# Side-chain swaps in a minibinder against a Bacillales general stress protein

The target was a general stress protein from Bacillales.

Target sequence: MKELTTIEELNQFLEENAEVVLLKHSTTCPISSQAYNEFMQYAKHEGMKPWGLVIVQTARPVSNEIAERFGVKHESPQVLYVKDGSVVWHTSHWNITEKNLKEAIA

Starting binder: SDNLTDAEALAMIRTTAVRISRRVDDGRPDQGARLARRLLRFMEANRDGKSRRVYRALYAAYVVSYRGVLREVAAARQ

Co-folded model of the target and the binder:
């Protein structure tokens, strides 16, 4: 897991990995606490892809850059599966469940 | 009101929580706070009338979090 706090860190993370999972987390959103727990259960599986955490309150420019670069409306919490430079799947809020993550990202 | 099922109450709580999140994300925390107050009043009014499972899964997580959001919005308005 890598916490992404600058756009430079985001760029390096994406350049180093052909497939990544991005999790946008909000410290003032109760949905985000549950989504984080669901994601952490999912992330325990063997073969978990590299993943990055964006804390929206402390890394707003990174959160905005993800939305702008990939053309996906910002939500918090939000999960984005990035493969070969594009988002191939994303979900948000109560849809961030261990089951949905396993099904979509494997 | 008195005839809400646990599923209906959960759906309303979860839908309202998404609306609060989007208000805050869109830079409208005052609108988020108004929705959070309504949600807290609903949950408190229905606390004793809901099944223990719905109560435990929702009340502890949402009431504490939303009271925190309300306090932050109130402090910012000072």
């Amino acid at each position: 897991m890598k916490e992404l706090t600058t756009i430079e860190e985001l760029n390096q993370f994406l350049e180093e990995n052909a497939e990544v999972v991005l999790l946008k987390h909000s410290t003032t959103c109760p949905i985000s606490s549950q989504a984080y727990n669901e994601f952490m259960q999912y992330a325990k599986h063997e073969g978990m892809k590299p993943w990055g955490l964006v804390i929206v309150q402390t890394a707003r420019p990174v959160s905005n850059e993800i939305a702008e670069r990939f053309g996906v409306k910002h939500e918090s919490p939000q999960v984005l599966y990035v493969k070969d430079g594009s988002v191939v799947w994303h979900t948000s809020h109560w849809n961030i469940t261990e089951k949905n993550l396993k099904e979509a990202i494997a | 009101s008195d005839n809400l099922t646990d599923a209906e109450a959960l759906a309303m709580i979860r839908t309202t929580a998404v609306r609060i999140s989007r208000r805050v994300d869109d830079g409208r925390p005052d609108q988020g706070a108004r929705l959070a107050r309504r949600l807290l009043r609903f949950m408190e009014a229905n606390r004793d009338g809901k099944s223990r499972r719905v109560y435990r899964a929702l009340y502890a997580a949402y009431v504490v979090s939303y009271r925190g959001v309300l306090r932050e919005v109130a402090a910012a308005r000072q």

All structures and changes in binding described here were predicted by computer, and none was measured experimentally.

## 1. T5S/R22S/Y66D

The T5S/R22S/Y66D variant came out far behind the starting design in the prediction. The binder's Arg22, on helix 1, had formed a salt bridge with target Glu75 and rested against His93, while its Tyr66, on helix 3, had lain against target Pro30. Thr5, in a binder loop, had no lasting contact. The variant could not be placed reliably on the target. Losing an ion pair and an aromatic contact may both have hurt, but the swaps were not separated. The starting design remained the baseline.

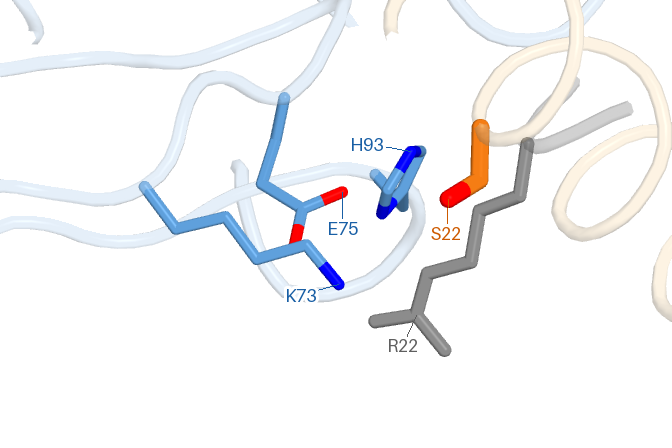
R22S near target Lys73, Glu75 and His93, with the old side chain in gray, the new one in orange and target residues in blue. Each close-up shows one of several predicted models, with close polar atoms joined by dashes; the text goes by what most predictions agree on, which may be fewer bonds.

## 2. S21Q

With S21Q, the design was expected to be a stronger binder. Ser21, on helix 1, had hydrogen-bonded to the backbone of target Ser76. Glutamine bonded to Ser76 itself and also lay against Cys29, suggesting that its longer, polar side chain could span both target loops. Nearby, the binder's Asp25 gained a hydrogen bond to target His74, and its Asp26 gained a salt bridge with Lys73. This variant became the baseline.

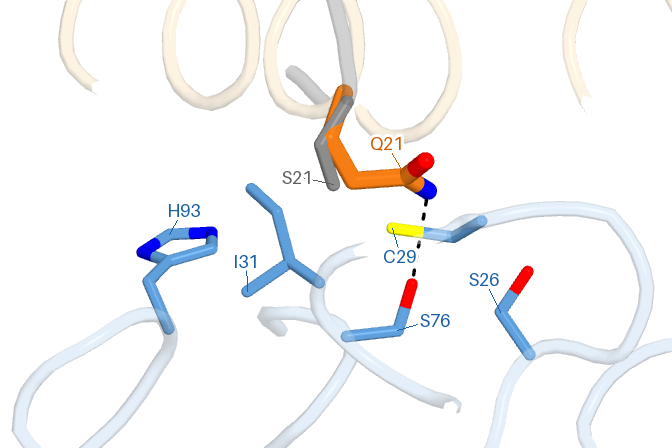
S21Q among target Ser26, Cys29, Ile31, Ser76 and His93.

## 3. R14E

R14E put the design behind the baseline in the prediction. Arg14, on helix 1, lay against target Trp94 and hydrogen-bonded to it through the binder's backbone. Glutamate kept both interactions, so the contacts did not explain the decline. Arginine can interact favorably with an aromatic face in a way that glutamate cannot, though that explanation was only a possibility. Arg14 stayed.

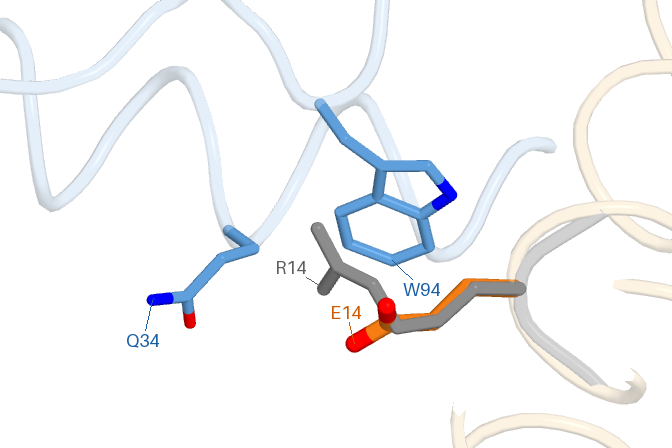
R14E beside target Gln34 and Trp94.

## 4. D25E

A much weaker binder was expected from D25E. Asp25, on helix 1, sat against target His74 and hydrogen-bonded to it and to Ser76, including the Ser76 backbone, despite the like charge of nearby Glu75. Glutamate added only a methylene group, yet no dependable binding arrangement emerged. Since the charge was unchanged, the network probably relied on aspartate's short reach. The swap was dropped.

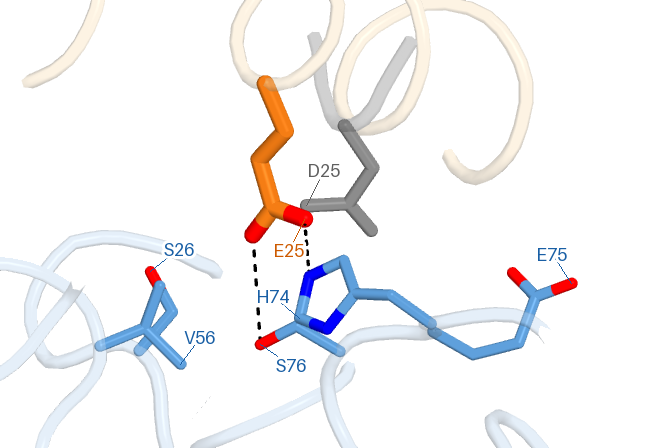
D25E next to target His74, Glu75 and Ser76.

## 5. R14W

The prediction placed R14W behind the baseline. Like arginine and glutamate, tryptophan touched target Trp94 and preserved the backbone hydrogen bond, which needs no particular side chain. Again the contacts offered no explanation. Both replacements lacked arginine's positive charge and long, flexible chain, so either feature may have mattered. Arg14 was retained.

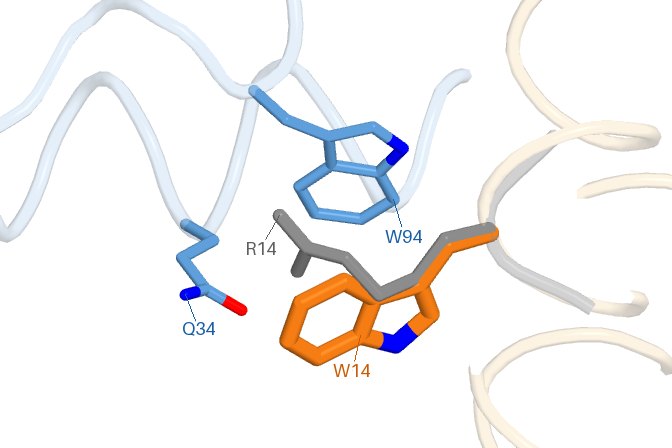
R14W with target Gln34 and Trp94.

## 6. Y62M

Y62M came out about level with the baseline in the prediction. Tyr62, on helix 3, had touched target Trp94 in the starting design but now rested on Pro30, and methionine did the same. A nonpolar surface against the proline ring seemed sufficient, with no evident need for tyrosine's ring or hydroxyl. The baseline kept Tyr62.

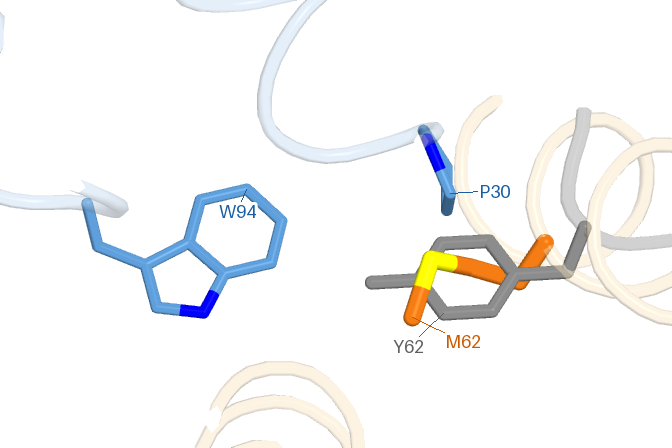
Y62M near target Pro30 and Trp94.

## 7. Q21M

The Q21M variant was expected to be a far weaker binder. Methionine, similar in length to glutamine, still reached target Cys29, but the hydrogen bond to Ser76 disappeared. Serine and glutamine had each bonded to that residue, and both fared better. Position 21 therefore appeared to need a polar group, with reach as an added benefit. Gln21 stayed.

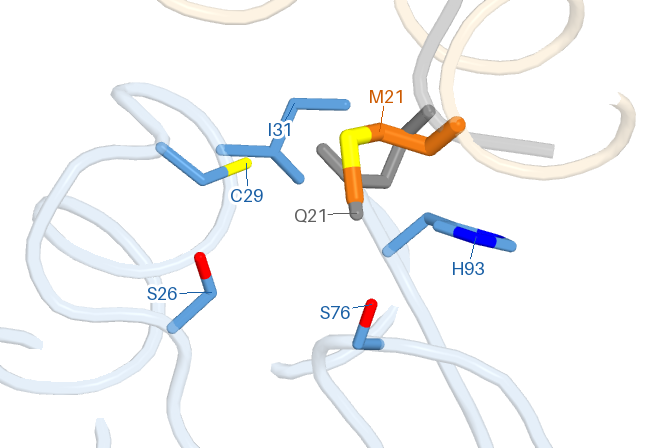
Q21M among target Cys29, Ile31, Ser76 and His93.

## 8. R22M/D25E/A61H

R22M/D25E/A61H fell far behind in the prediction. On helix 1, methionine removed the charge that paired with target Glu75, and glutamate lengthened the side chain serving His74 and Ser76. On helix 3, histidine replaced an alanine that had only grazed target Pro30. The variant's placement was uncertain. D25E alone had produced a large decline, so little could be learned about its companions, and none of the swaps was kept.

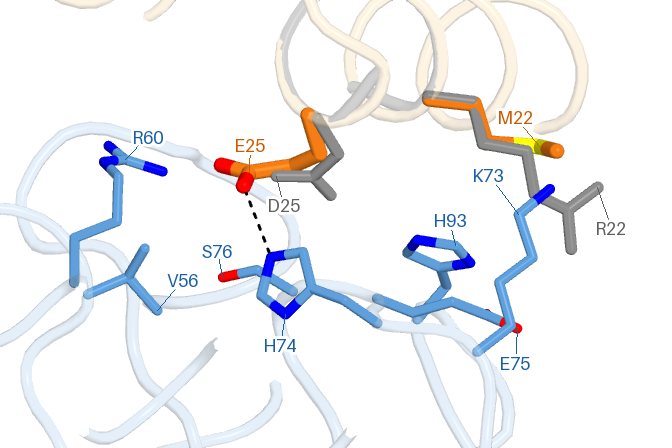
D25E and R22M near target Lys73, His74, Glu75, Ser76 and His93.

## 9. R22N/D25E/Y62Q

For R22N/D25E/Y62Q, the expectation was a much weaker binder. No convincing complex was obtained. Asparagine could not reproduce Arg22's salt bridge with target Glu75, and glutamine offered Pro30 a more polar partner than Tyr62. Once more, D25E could have accounted for the result by itself. The baseline was unchanged.

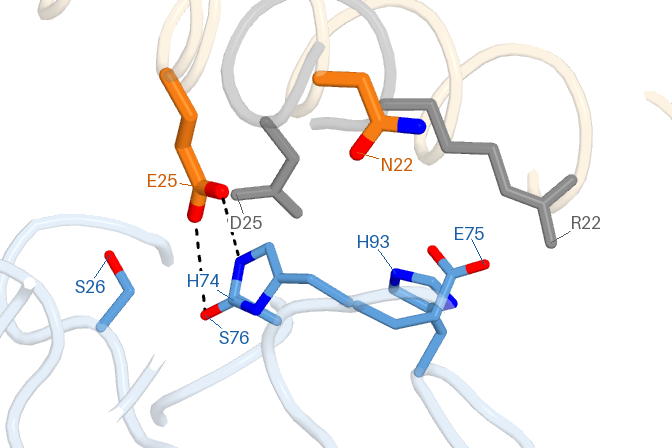
D25E and R22N near target His74, Glu75, Ser76 and His93.

## 10. R14I/A17Y/R22H

The R14I/A17Y/R22H variant came out far behind in the prediction. These helix 1 positions had met target Trp94, Ile31 and the Glu75–His93 pair, respectively, but the variant had no well-defined position on the target. Tyrosine may have crowded the space that Ala17 occupied, while histidine was shorter than Arg22 and unlikely to be fully charged. No single swap could be blamed, and all were discarded.

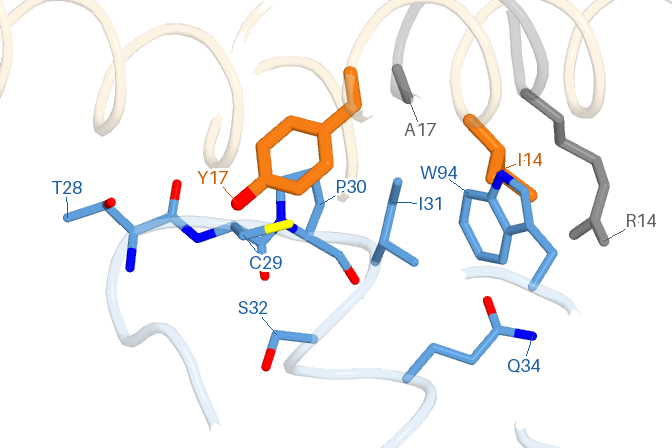
A17Y and R14I near target Pro30, Ile31, Gln34 and Trp94, with the variant overlaid on the earlier design's pose.

## 11. R14W/V18H/D25Q

Combining R14W/V18H/D25Q gave what was expected to be a far weaker binder. Val18, on helix 1, had provided a compact nonpolar contact with target His93, and histidine was larger and more polar. Glutamine at 25 was neutral and longer than the aspartate bonded to target His74 and Ser76. The docking became unreliable. R14W alone had cost less, suggesting that at least one of the other swaps contributed. The baseline stood.

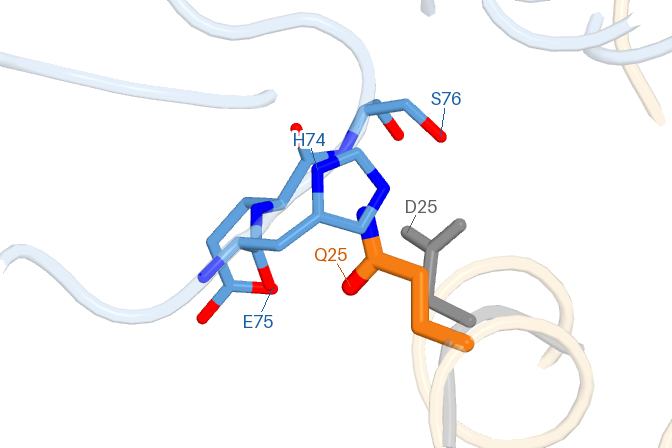
D25Q by target His74, Glu75 and Ser76, with the variant overlaid on the earlier design's pose.

## 12. D25H

D25H left the design far behind in the prediction. Histidine removed the negative charge beside target Glu75, but no trustworthy complex resulted. Like glutamate and glutamine, it was larger than aspartate, consistent with a need for a short side chain to meet target His74 and Ser76. Asp25 was kept.

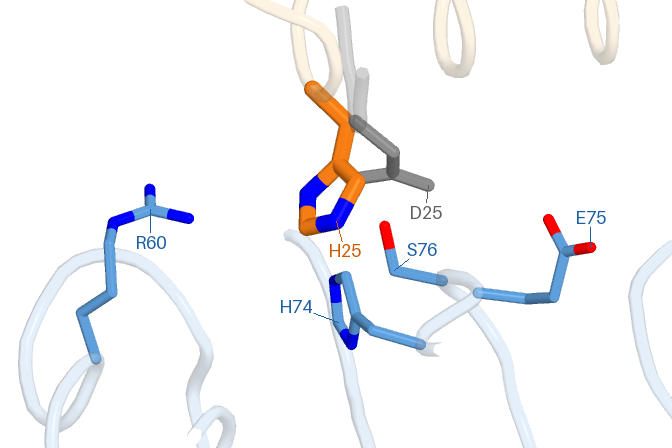
D25H near target Arg60, His74, Glu75 and Ser76, with the variant overlaid on the earlier design's pose.

## 13. V18R

The design carrying V18R was expected to be a much weaker binder. Valine's contact with target His93 gave way to a complex too uncertain to interpret. A long, charged side chain may have fitted poorly where a small hydrophobic one had sat, a reading also compatible with the earlier V18H combination. Val18 remained.

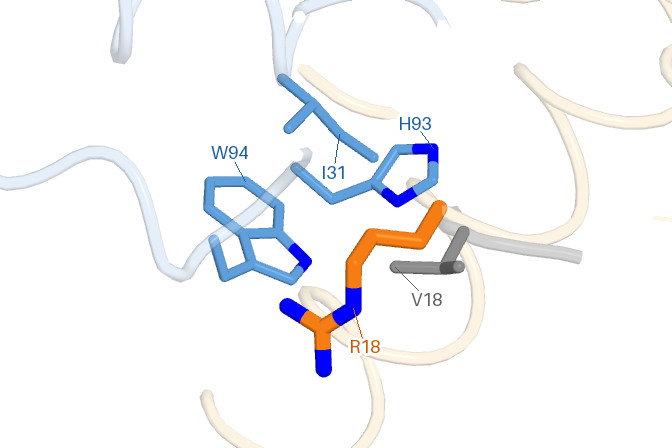
V18R near target Ile31, His93 and Trp94, with the variant overlaid on the earlier design's pose.

## 14. A17H

In the prediction, A17H trailed far behind the baseline. Ala17 had set its methyl group against target Ile31, whereas the histidine variant could not be positioned with confidence. Together with the A17Y combination, this suggested that helix 1 approached the target too closely here to admit a ring. Alanine was retained.

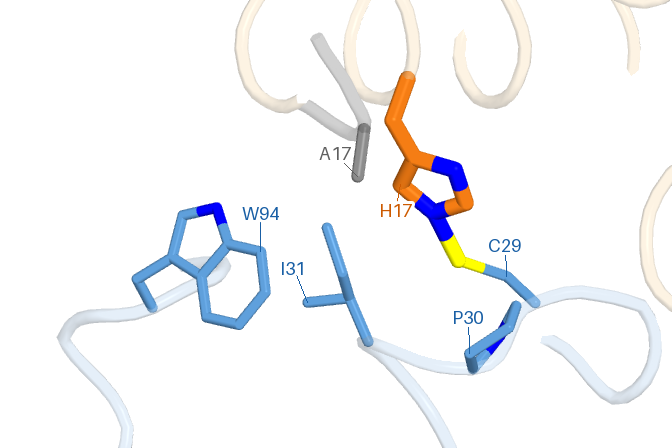
A17H near target Cys29, Pro30, Ile31 and Trp94.

## 15. R22F

R22F was expected to make a weaker binder. Phenylalanine could not form Arg22's salt bridge with target Glu75, and the binder adopted a different pose. Phe22 lay against target Met1, Lys2, Glu3, Trp51 and Leu53, away from its former partners Glu75 and His93. The shift suggested that arginine helped hold the binder at the original site. The baseline kept Arg22.

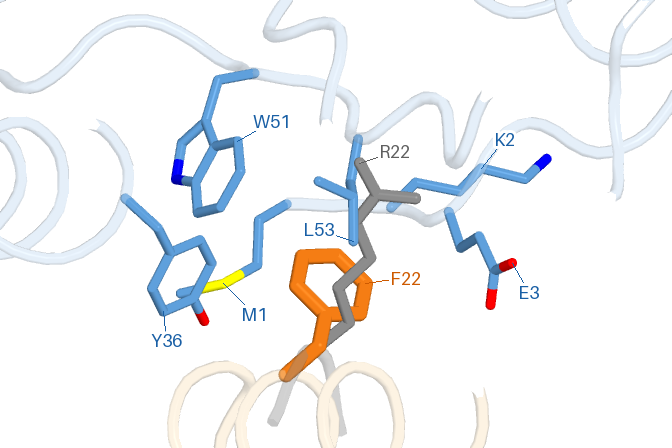
R22F among target Met1, Lys2, Glu3, Trp51 and Leu53, with the old binder overlaid on the new pose.

## 16. S65W

S65W came out far ahead in the prediction. Ser65, on helix 3, had touched only target Pro30, while tryptophan extended across Thr28, Cys29 and Pro30. Its broad indole ring probably covered surface that serine had left exposed, where a target loop enters a helix. Elsewhere, the binder's Asp25 settled against target Ser76, and its Glu72 gained a salt bridge with Arg60. This variant became the baseline.

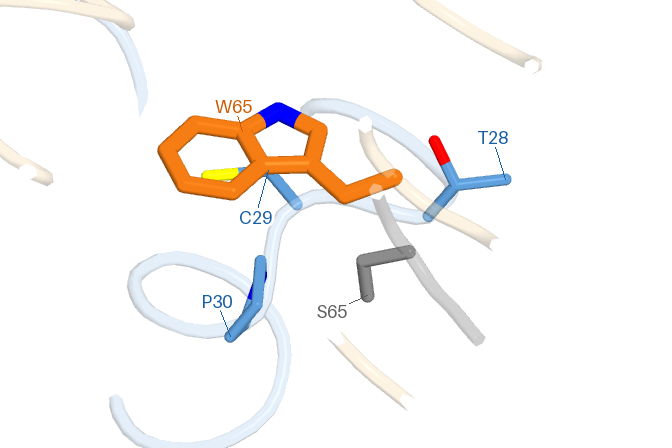
S65W against target Thr28, Cys29 and Pro30.

## 17. Q31E/F42H/E44W

With Q31E/F42H/E44W, a stronger binder was expected. All these positions lay on the binder's helix 2, and none made a persistent target contact before or after the swaps. The contacts thus did not explain the gain. An indirect effect on the binder's helices was possible, but no individual swap could be credited. They were carried forward together.

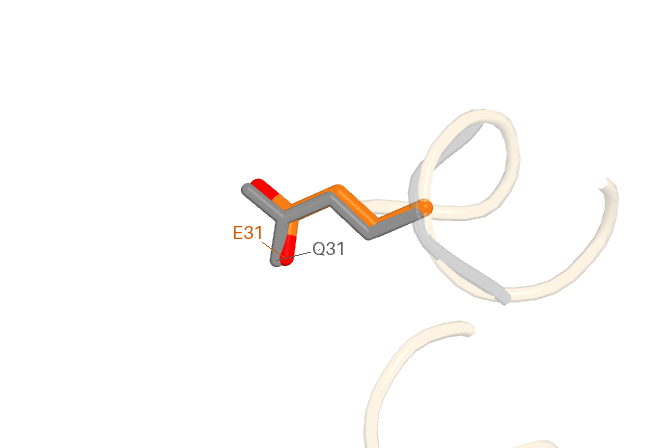
Q31E on the binder, with no target residue near enough to be drawn.

## The resulting design and the target's preferences

The best design carried S21Q/Q31E/F42H/E44W/S65W. It was expected to be a far stronger binder than the starting design, and its interface was predicted with confidence.

Final binder: SDNLTDAEALAMIRTTAVRIQRRVDDGRPDEGARLARRLLRHMWANRDGKSRRVYRALYAAYVVWYRGVLREVAAARQ

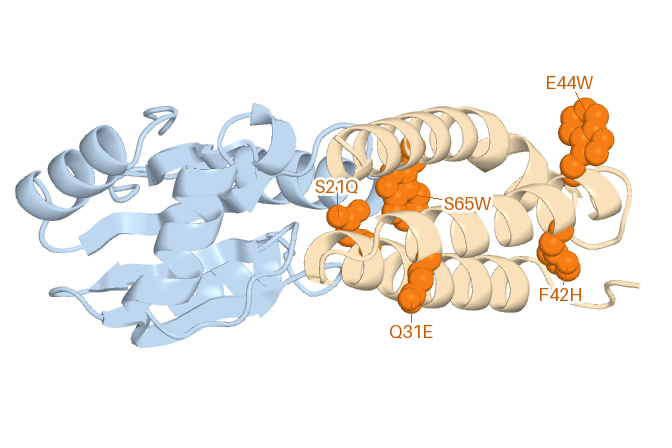
The final complex, with the target in pale blue, the binder in pale orange and side chains that differ from the start as orange spheres.

On binder helix 1, the predictions favored polar side chains matched in length and charge to the target's Lys73–Ser76 loop. Gln21 bonded to Ser76 while reaching Cys29, Arg22 paired with Glu75, the short Asp25 bonded to His74 and Ser76, and Asp26 paired with Lys73. Earlier in the same helix, they favored Arg14 against target Trp94 and the small, nonpolar Ala17 and Val18 against Ile31 and His93.

On helix 3, they favored broad coverage of target Thr28–Pro30, above all by Trp65, with tyrosine or methionine serving about equally at 62. The binder's Val64 also touched target Thr28, and its Glu72 paired with Arg60, although neither was varied.

The predictions argued against enlarging binder positions 17, 18 or 25, removing the hydrogen-bonding group at 21, or replacing the arginines at 14 and 22. Of the interface positions varied, only 21 and 65 were predicted to reward a larger side chain: a polar amide at the first and a broad aromatic ring at the second.